# Changes to an antibody Fv against a Geobacter nucleoside phosphorylase

The target was a pyrimidine/purine nucleoside phosphorylase from Geobacter sp., or possibly one domain of it. The site spanned several strands and their neighbouring loops, including both ends of the chain, and mixed hydrophobic with charged side chains.

Target sequence: MSEFNNVSVVKEANIYFDGKVTSRTVIFPDGSRKTLGVMLPGEYTFNTGSAELMEILSGEMTVVLPGSPDPVAIKGGEAFEVPENASFKVNVTAVSDYICSFL

Starting heavy and light variable domains: VH: QVQLVQSGAEVKKPGASVKVSCKASGYNFKKSVIHWVRQAPGQGLEWMGRIIVGLDDTKYAPRLQDRVTMTRDTSTSTVYMELSSLRSEDTAVYYCARTNLDSGREEYWGQGTTVTVSS VL: DVVMTQSPLSLPVTLGQPASISCKSSQSLDSSYGYRSLNWFQQRPGQSPRRLIYEVSNRASGVPDRFSGSGSGTDFTLKISRVEAEDVGVYYCMQVGQLPLTFGQGTRLEIK

Backbone model:
């Protein structure tokens, strides 16, 4: 079982799409952050400021990344990166557990 | 371009306080993580603490916790480090350093502020 | 507090030759999730420090590829493949895995 040690958890949740996508912010000792969250089945469009690494701990989705017209299938145990200042689409087909890191 | 400009040199007596400013210019002040690091003459670097600007969240080194306060003023894009009950061993160059809360790729340092504590 | 111990403390190097600096932590910096909590800094004479390496092995923006970092657990290394005149300065490791954040004592690199 993996875990983060020596972190602070922001008590207020991040809630998107009427609760279908949620996360909590975890702050590391140096002040950097990651978010841990859940996506319910559905279609979502996300925008990035900083580049992001999405690590999918469990679940199933397809992702359409900037500059590529073809969807990419992503399952639990896989990851994908999104460039900064970009938009990407996700079609979640099973409840998905994720970690978002900012690059 | 991100730039950190610190306030000028200070000379203080033991027991006084000093407040050093660090003005950030450029993008993403609210996403800034500002660390304060000091360096006594001829010595290495010592981490004093950090503030996450957008959350107003501070963590201080335990050795300094009773004497250090970090604050921010978002209207002027400035963070402050105040150190009280000064001692001669607090003589150092004080640096602010900025990283982005969301990105580990970039880190910018201020020019340093010399604080001299002498009787 | 996590104590960071660097060796050597003084490193005279011939121009064009490799250099290697060791940093050892008093506690493991490994994370069960792979969070890598060791940075390297360079301070040139008369200048503010700058970060060279973050998360053990990632070069910061604008850092030449002759600098590389490696390690895990308690043992970390900064390598310079071919030392140049501009590399003169003091090098610090810093652990960012637990509060308070702590630096090593520094390694002075000089051209002999």
């Amino acid at each position: 079982m993996s875990e983060f040690n020596n972190v602070s958890v922001v008590k207020e949740a991040n809630i998107y799409f009427d609760g279908k996508v949620t996360s909590r912010t975890v702050i590391f000792p140096d002040g950097s952050r990651k978010t841990l969250g859940v996506m319910l089945p559905g279609e979502y469009t996300f925008n990035t400021g900083s580049a992001e690494l999405m690590e999918i701990l469990s679940g199933e989705m397809t992702v359409v990344l900037p500059g590529s017209p073809d969807p990419v299938a992503i399952k639990g145990g896989e990851a994908f990166e999104v460039p900064e200042n970009a938009s990407f689409k996700v079609n979640v087909t099973a409840v998905s557990d994720y970690i978002c890191s900012f690059l | 371009q991100v730039q950190l400009v610190q306030s000028g040199a200070e000379v203080k007596k033991p027991g006084a306080s000093v407040k050093v400013s660090c003005k950030a210019s450029g993008y993403n002040f609210k996403k800034s993580v500002i660390h304060w690091v000091r360096q006594a003459p001829g010595q290495g670097l010592e981490w004093m603490g950090r503030i996450i600007v957008g959350l107003d969240d501070t963590k201080y080194a335990p050795r300094l916790q009773d004497r250090v306060t970090m604050t921010r003023d978002t209207s002027t894009s400035t963070v402050y480090m105040e150190l009280s009950s000064l001692r001669s061993e607090d003589t150092a160059v004080y640096y602010c350093a900025r990283t982005n809360l969301d990105s580990g790729r970039e880190e910018y340092w201020g020019q340093g502020t010399t604080v001299t504590v002498s009787s | 507090d996590v104590v960071m111990t660097q060796s050597p403390l003084s490193l005279p190097v011939t121009l064009g030759q490799p250099a290697s600096i060791s940093c050892k932590s008093s506690q493991s910096l490994d994370s069960s999730y792979g969070y890598r909590s060791l940075n390297w800094f360079q301070q040139r004479p008369g200048q503010s420090p700058r970060r060279l390496i973050y998360e053990v092995s990632n070069r910061a923006s604008g850092v030449p590829d002759r600098f590389s970092g490696s390690g895990s657990g308690t043992d970390f290394t900064l390598k310079i493949s071919r030392v140049e005149a501009e590399d003169v300065g003091v090098y610090y490791c810093m652990q960012v895995g637990q509060l308070p954040l702590t630096f090593g004592q520094g390694t002075r690199l000089e051209i002999k």

Residues were numbered sequentially along each chain, without an antibody numbering scheme. All structures and outcomes here were computed, and none was measured experimentally.

In the starting design, heavy Val33, His35, Arg50 and Ile52 and light Val96, Leu99 and Leu101 surrounded the target's Pro29–Gly31 turn. Heavy Leu101 made a backbone hydrogen bond with target Arg33, while light Tyr33 lay against target Phe4, Glu55 and Ile99. Each mutant was compared with its parent, the best design up to that point.

## Mutant 1

Heavy Asp102 to Ser with light Gly97 to Ala yielded a binder predicted to grip the target about as firmly as the parent. The aspartate had formed a salt bridge with target Arg33 and rested on target Phe102, while the glycine had grazed target Asn6 and Pro29. The mutant could not be placed reliably, so why it tolerated losing the charge was unclear. Neither change was kept.

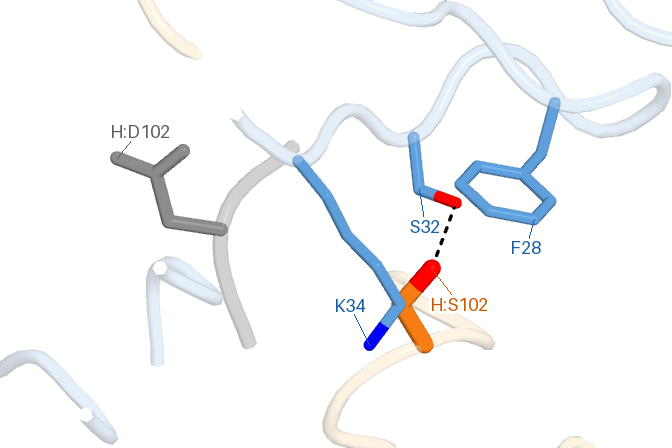
Heavy Asp102 to Ser near target Phe28, Ser32 and Lys34, with the old binder laid onto the new pose, the old side chain gray, the new one orange and target residues blue. The close-ups each come from a single predicted structure, whose polar contacts are dashed; the text follows the consensus of the predictions, so the two can differ.

## Mutant 2

In the predictions, light Gly97 to Thr with light Leu99 to Met appeared to compromise binding. The leucine had packed against target Pro29, which the glycine only brushed. The new pose was too uncertain to explain the loss, and the parent stayed.

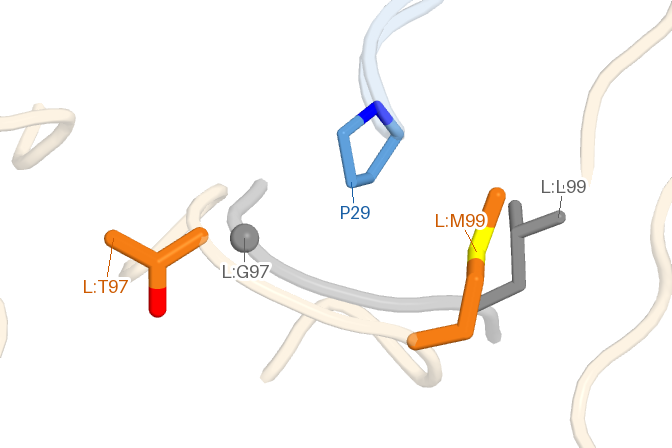
Light Gly97 to Thr and light Leu99 to Met beside target Pro29.

## Mutant 3

For heavy Leu55 to Met with light Gly97 to Ile, the bottom line was essentially unaffected predicted binding. Both positions remained peripheral: the methionine skimmed target Val10 and Ile27, and the isoleucine, despite its bulk, engaged target Asn6 and Pro29 no more than glycine had. The changes were dropped.

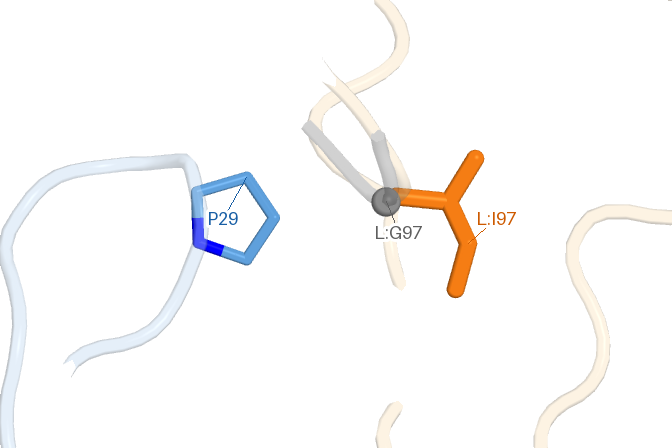
Light Gly97 to Ile beside target Pro29.

## Mutant 4

When heavy Ser103 to Tyr and light Tyr35 to Val were introduced, modelled binding stayed about the same. The serine had hydrogen-bonded to the backbone of target Leu103, and light Tyr35 had leaned on target Phe28. No dependable pose showed what became of those contacts, and the parent was retained.

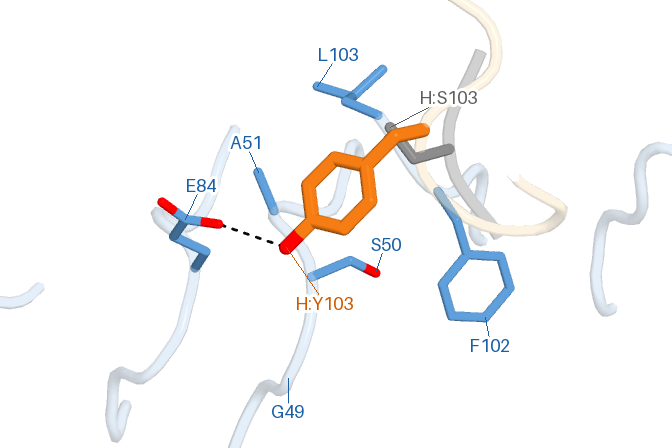
Heavy Ser103 to Tyr among target Gly49, Ser50, Glu84, Phe102 and Leu103.

## Mutant 5

In the model, heavy Val33 to Ile with light Tyr35 to Arg appeared to leave the binder no better or worse at binding. The original residues had contacted target Gly31 and Phe28, respectively. Their replacements could not be located with confidence, and neither was carried forward.

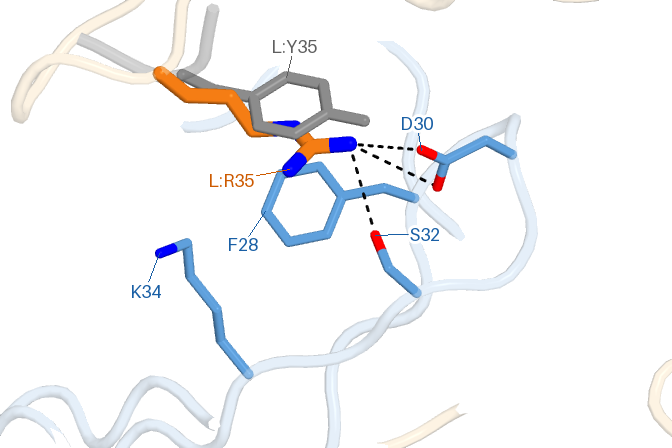
Light Tyr35 to Arg near target Phe28, Asp30, Ser32 and Lys34.

## Mutant 6

With the parent as the baseline, heavy Asp102 to Asn and light Gly97 to Tyr raised predicted affinity. The asparagine gave up the salt bridge with target Arg33 but still rested on target Phe102. The tyrosine packed against target Asn5, and its backbone hydrogen-bonded to target Asn6. A broad ring may have suited this polar loop better than the residues tried earlier, although the two changes were not separated. This mutant became the parent.

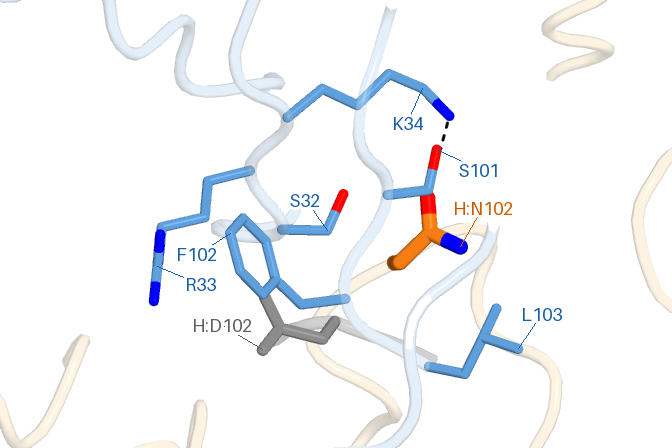
Heavy Asp102 to Asn near target Arg33, Lys34 and Phe102, with the old binder laid onto the new pose.

## Mutant 7

Heavy Lys31 to Phe with light Val96 to Ala yielded a binder expected to grip less firmly. The phenylalanine settled on target Gly49 and Ser50, where lysine had only grazed Gly49. The short alanine, however, lost valine's packing on target Asp30, and light Tyr97 and Gln98 lost theirs on target Asn5 and Asn6. The loosening of light CDR3 may have outweighed the new heavy-chain contacts. The parent stayed.

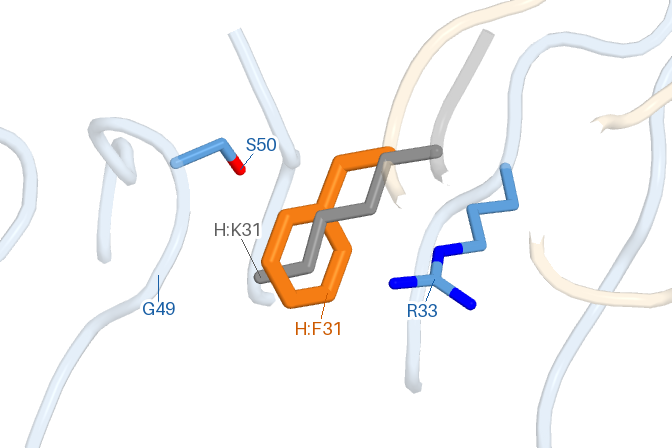
Heavy Lys31 to Phe near target Arg33, Gly49 and Ser50.

## Mutant 8

Heavy Leu101 to Glu with heavy Ser103 to Asn appeared to boost computed binding. The glutamate kept the backbone bond with target Arg33, and the asparagine made only glancing contacts. Elsewhere, heavy Asn102 gained a hydrogen bond to target Ser50, light Tyr35 gained one to target Asp30, and heavy Ile52 met target Ile27. A negative charge near target Arg33 may have helped, though this pose showed no salt bridge. Both changes were carried forward.

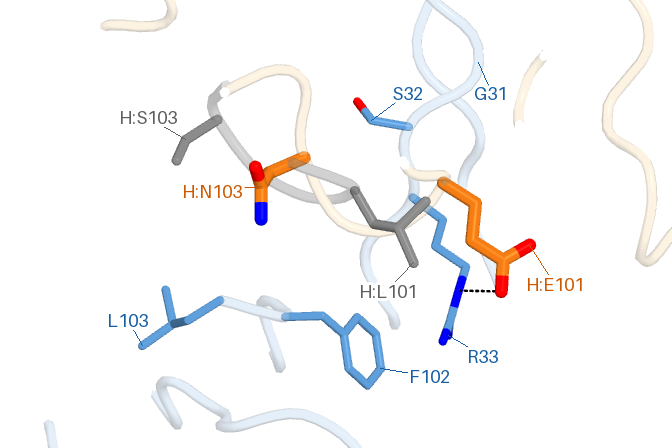
Heavy Leu101 to Glu and heavy Ser103 to Asn near target Ser32, Arg33, Phe102 and Leu103.

## Mutant 9

The net result of heavy Glu101 to Leu with heavy Asn102 to Phe was poorer predicted binding. The leucine sat on target Phe28 and Asp30, without the backbone bond to target Arg33. The phenylalanine lay against target Phe28, Ser32 and Lys34, forfeiting asparagine's hydrogen bonds to target Arg33 and Ser50. Hydrophobic packing apparently did not repay the loss of these polar anchors. The changes were discarded.

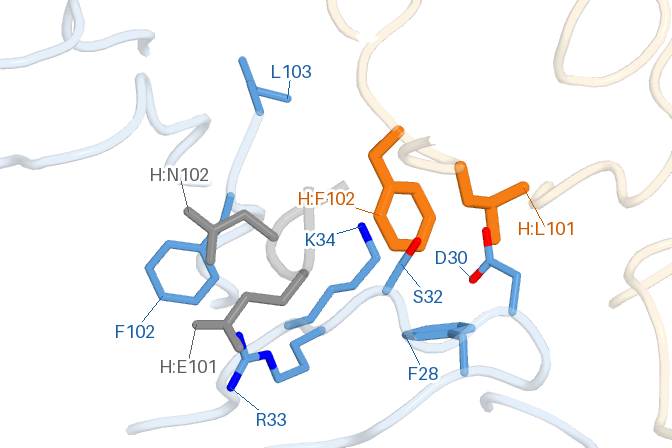
Heavy Asn102 to Phe and heavy Glu101 to Leu near target Phe28, Asp30, Ser32, Arg33 and Lys34, with the old binder laid onto the new pose.

## Mutant 10

When heavy Glu101 to Leu and light Tyr33 to Met were introduced, modelled binding weakened. The leucine again left target Arg33 for Asp30, and heavy Asn102 lost its bonds to target Arg33 and Ser50. The tyrosine had covered target Phe4, Glu55 and Ile99 and hydrogen-bonded to Glu55. Methionine, lacking both ring and hydroxyl, reached only target Ser2, Glu3 and Phe4. Either change could have been responsible, and neither was kept.

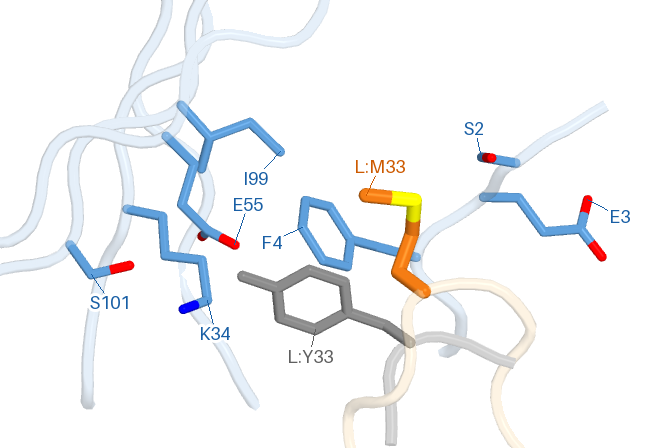
Light Tyr33 to Met among target Ser2, Glu3, Phe4, Glu55 and Ile99.

## Mutant 11

In the model, light Val96 to Ile with light Leu99 to Gly left the binder about as good at binding as before. Isoleucine packed on target Asp30 as valine had, while glycine surrendered most of leucine's contact with target Pro29. That contact was perhaps dispensable, or offset by gains such as a hydrogen bond from heavy Lys59 to target Ser8. The parent was retained.

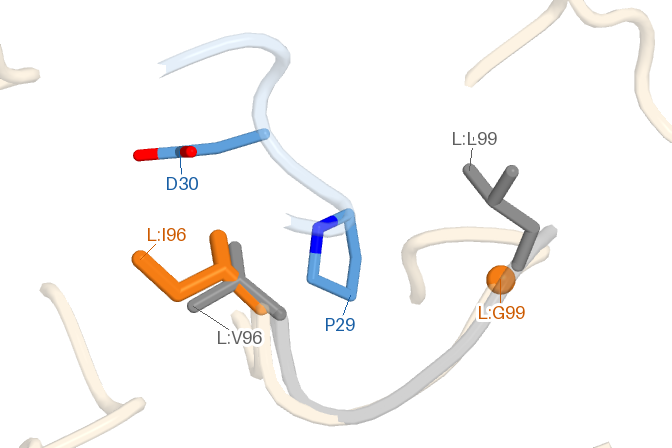
Light Val96 to Ile and light Leu99 to Gly beside target Pro29 and Asp30.

## Mutant 12

Relative to the parent, light Ser31 to Gln with light Val96 to Thr raised predicted affinity greatly. The serine had scarcely reached target Glu3. The longer glutamine packed against target Phe4, Asn5 and Phe28 and hydrogen-bonded to both the backbone and side chain of Asn5. Threonine, similar in shape to valine, stayed on target Asp30, and light Tyr33 gained a backbone bond to target Lys34 while losing its bond to Glu55. The contacts suggested that glutamine's reach and amide mattered, but it was never tested alone. This mutant became the parent.

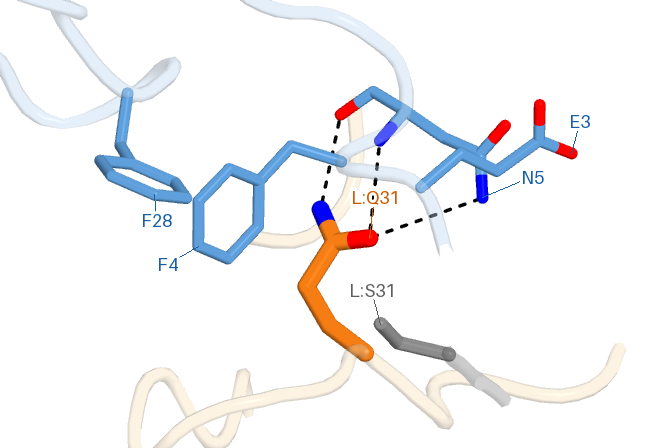
Light Ser31 to Gln among target Glu3, Phe4, Asn5 and Phe28.

## Mutant 13

Light Tyr35 to Phe with light Tyr97 to Ile yielded a binder predicted to grip far less firmly. Light Tyr35 had lain along target Phe28, Pro29 and Asp30, whereas phenylalanine sat against target Phe4 and Lys34. The isoleucine kept the backbone bond to target Asn6 but lost the packing on Asn5. Light Gln31 also lost its packing on target Phe4 and a hydrogen bond to Asn5, so the tyrosines may have helped position their neighbours. The parent stayed.

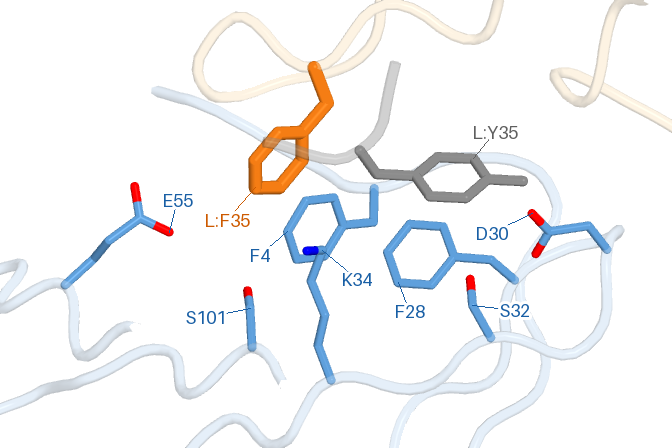
Light Tyr35 to Phe near target Phe4, Phe28, Asp30 and Lys34.

## Mutant 14

Heavy Asn102 to Asp with light Tyr35 to Arg appeared to compromise computed binding slightly. The aspartate kept asparagine's contacts and added a salt bridge with target Arg33. The arginine formed another with target Asp30 but left Pro29. Meanwhile, light Gln31 lost a hydrogen bond to target Asn5, and light Tyr33 lost its bond to target Lys34. These losses may have cancelled any benefit from the charge pairs, and neither change was kept.

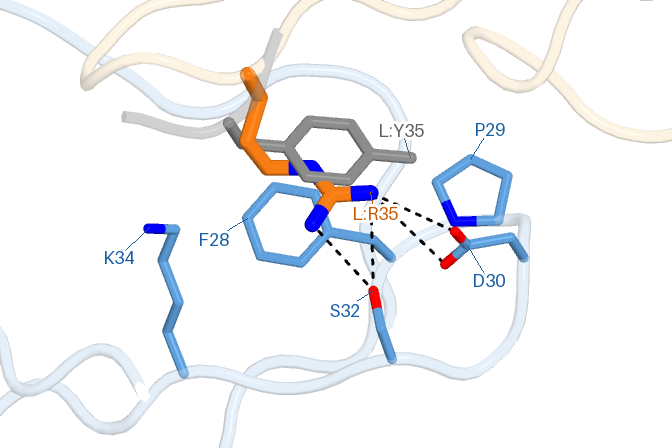
Light Tyr35 to Arg near target Phe28, Pro29, Asp30, Ser32 and Lys34.

## Mutant 15

For heavy Lys59 to Gln with light Tyr97 to His, the bottom line was poorer predicted binding. The lysine had only brushed target Ser8, and its replacement made no lasting contact. Histidine added a hydrogen bond to target Asn6 but no longer packed on Asn5, and light Gln31 again lost contacts with target Phe4 and Asn5. The smaller ring may have supported this patch less well. The changes were dropped.

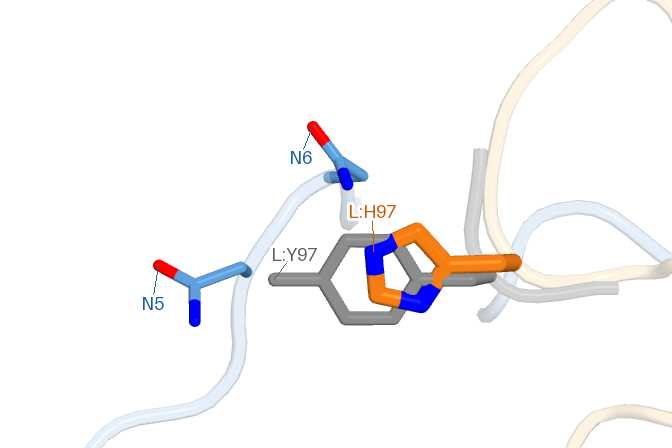
Light Tyr97 to His beside target Asn5 and Asn6.

## Mutant 16

When heavy Glu101 to Leu and light Tyr35 to Arg were introduced, modelled binding weakened sharply. In this parent, the glutamate packed against target Arg33 and formed a salt bridge with it, whereas leucine kept only the backbone bond. Heavy Asn102 also lost its bond to target Ser50. The arginine paired with target Asp30 as in mutant 14, whose much smaller setback pointed to the missing glutamate as the likelier cause here. The parent was retained.

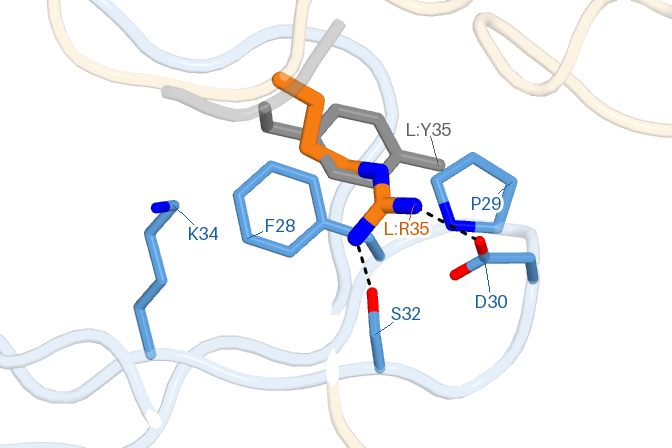
Light Tyr35 to Arg among target Phe28, Pro29, Asp30, Ser32 and Lys34.

## Mutant 17

Heavy Thr58 to Ile with heavy Asn102 to Asp kept predicted affinity near the parent's baseline. Neither residue at heavy 58 made steady contact. The aspartate added a salt bridge with target Arg33 while holding Ser50 and Phe102, but light Gln31 lost a hydrogen bond to target Asn5. Aspartate and asparagine thus seemed roughly interchangeable, suggesting that light Tyr97 had mattered more in mutant 6. The changes were not adopted.

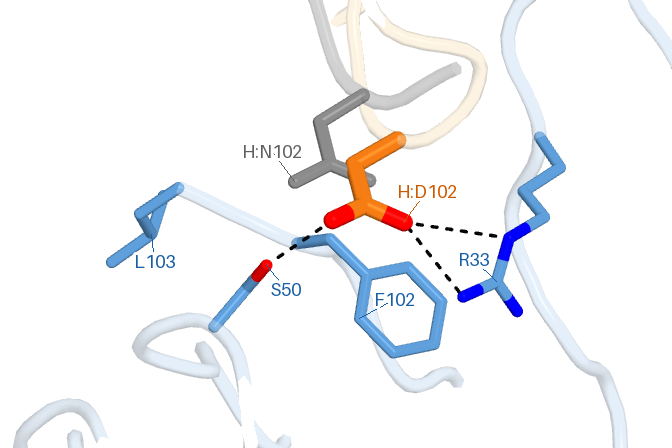
Heavy Asn102 to Asp near target Arg33, Ser50, Phe102 and Leu103.

## The final design and what the predictions favored

Mutant 12 was the best design overall, with a confidently modelled interface and far better predicted binding than the start. It carried heavy Leu101 to Glu, Asp102 to Asn and Ser103 to Asn, together with light Ser31 to Gln, Val96 to Thr and Gly97 to Tyr.

Final sequences: VH: QVQLVQSGAEVKKPGASVKVSCKASGYNFKKSVIHWVRQAPGQGLEWMGRIIVGLDDTKYAPRLQDRVTMTRDTSTSTVYMELSSLRSEDTAVYYCARTNENNGREEYWGQGTTVTVSS VL: DVVMTQSPLSLPVTLGQPASISCKSSQSLDQSYGYRSLNWFQQRPGQSPRRLIYEVSNRASGVPDRFSGSGSGTDFTLKISRVEAEDVGVYYCMQTYQLPLTFGQGTRLEIK

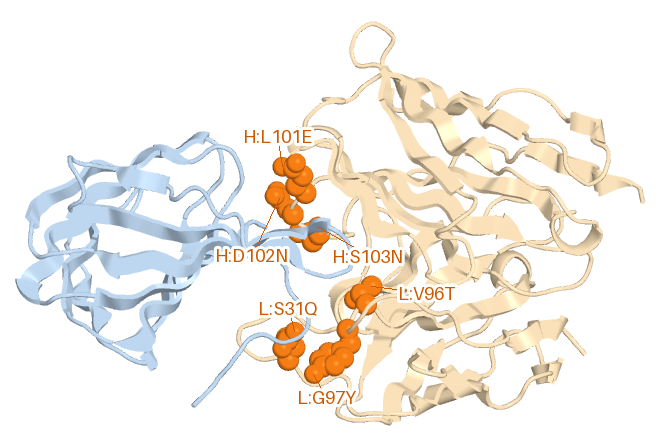
The whole final complex, with the target pale blue, the binder pale orange and side chains that differ from the start shown as orange spheres.

Because changes always came in pairs, the preferences at single positions remained inferences. On the heavy chain, the predictions favored glutamate at 101 facing target Arg33, and asparagine or aspartate at 102 beside target Ser50 and Phe102. Heavy Val33, His35, Arg50 and Ile52 held the target's Asp30–Gly31 segment but were little explored.

On the light chain, they favored a long amide at 31 and tyrosine at 97 against the target's Phe4–Asn6 loop. They also favored tyrosine at 33 over target Phe4, Glu55, Leu57 and Ile99, and tyrosine at 35 along target Phe28–Asp30, although the starting design had tolerated replacements at 35. A beta-branched residue, whether threonine, valine or isoleucine, suited light 96 against target Asp30.

The predictions disfavored mutants that returned heavy 101 to leucine, put phenylalanine at heavy 102, shrank light 96 to alanine or replaced the light-chain tyrosines in the improved interface. Added salt bridges brought no predicted gain when hydrogen bonds from light CDR1 were lost alongside them.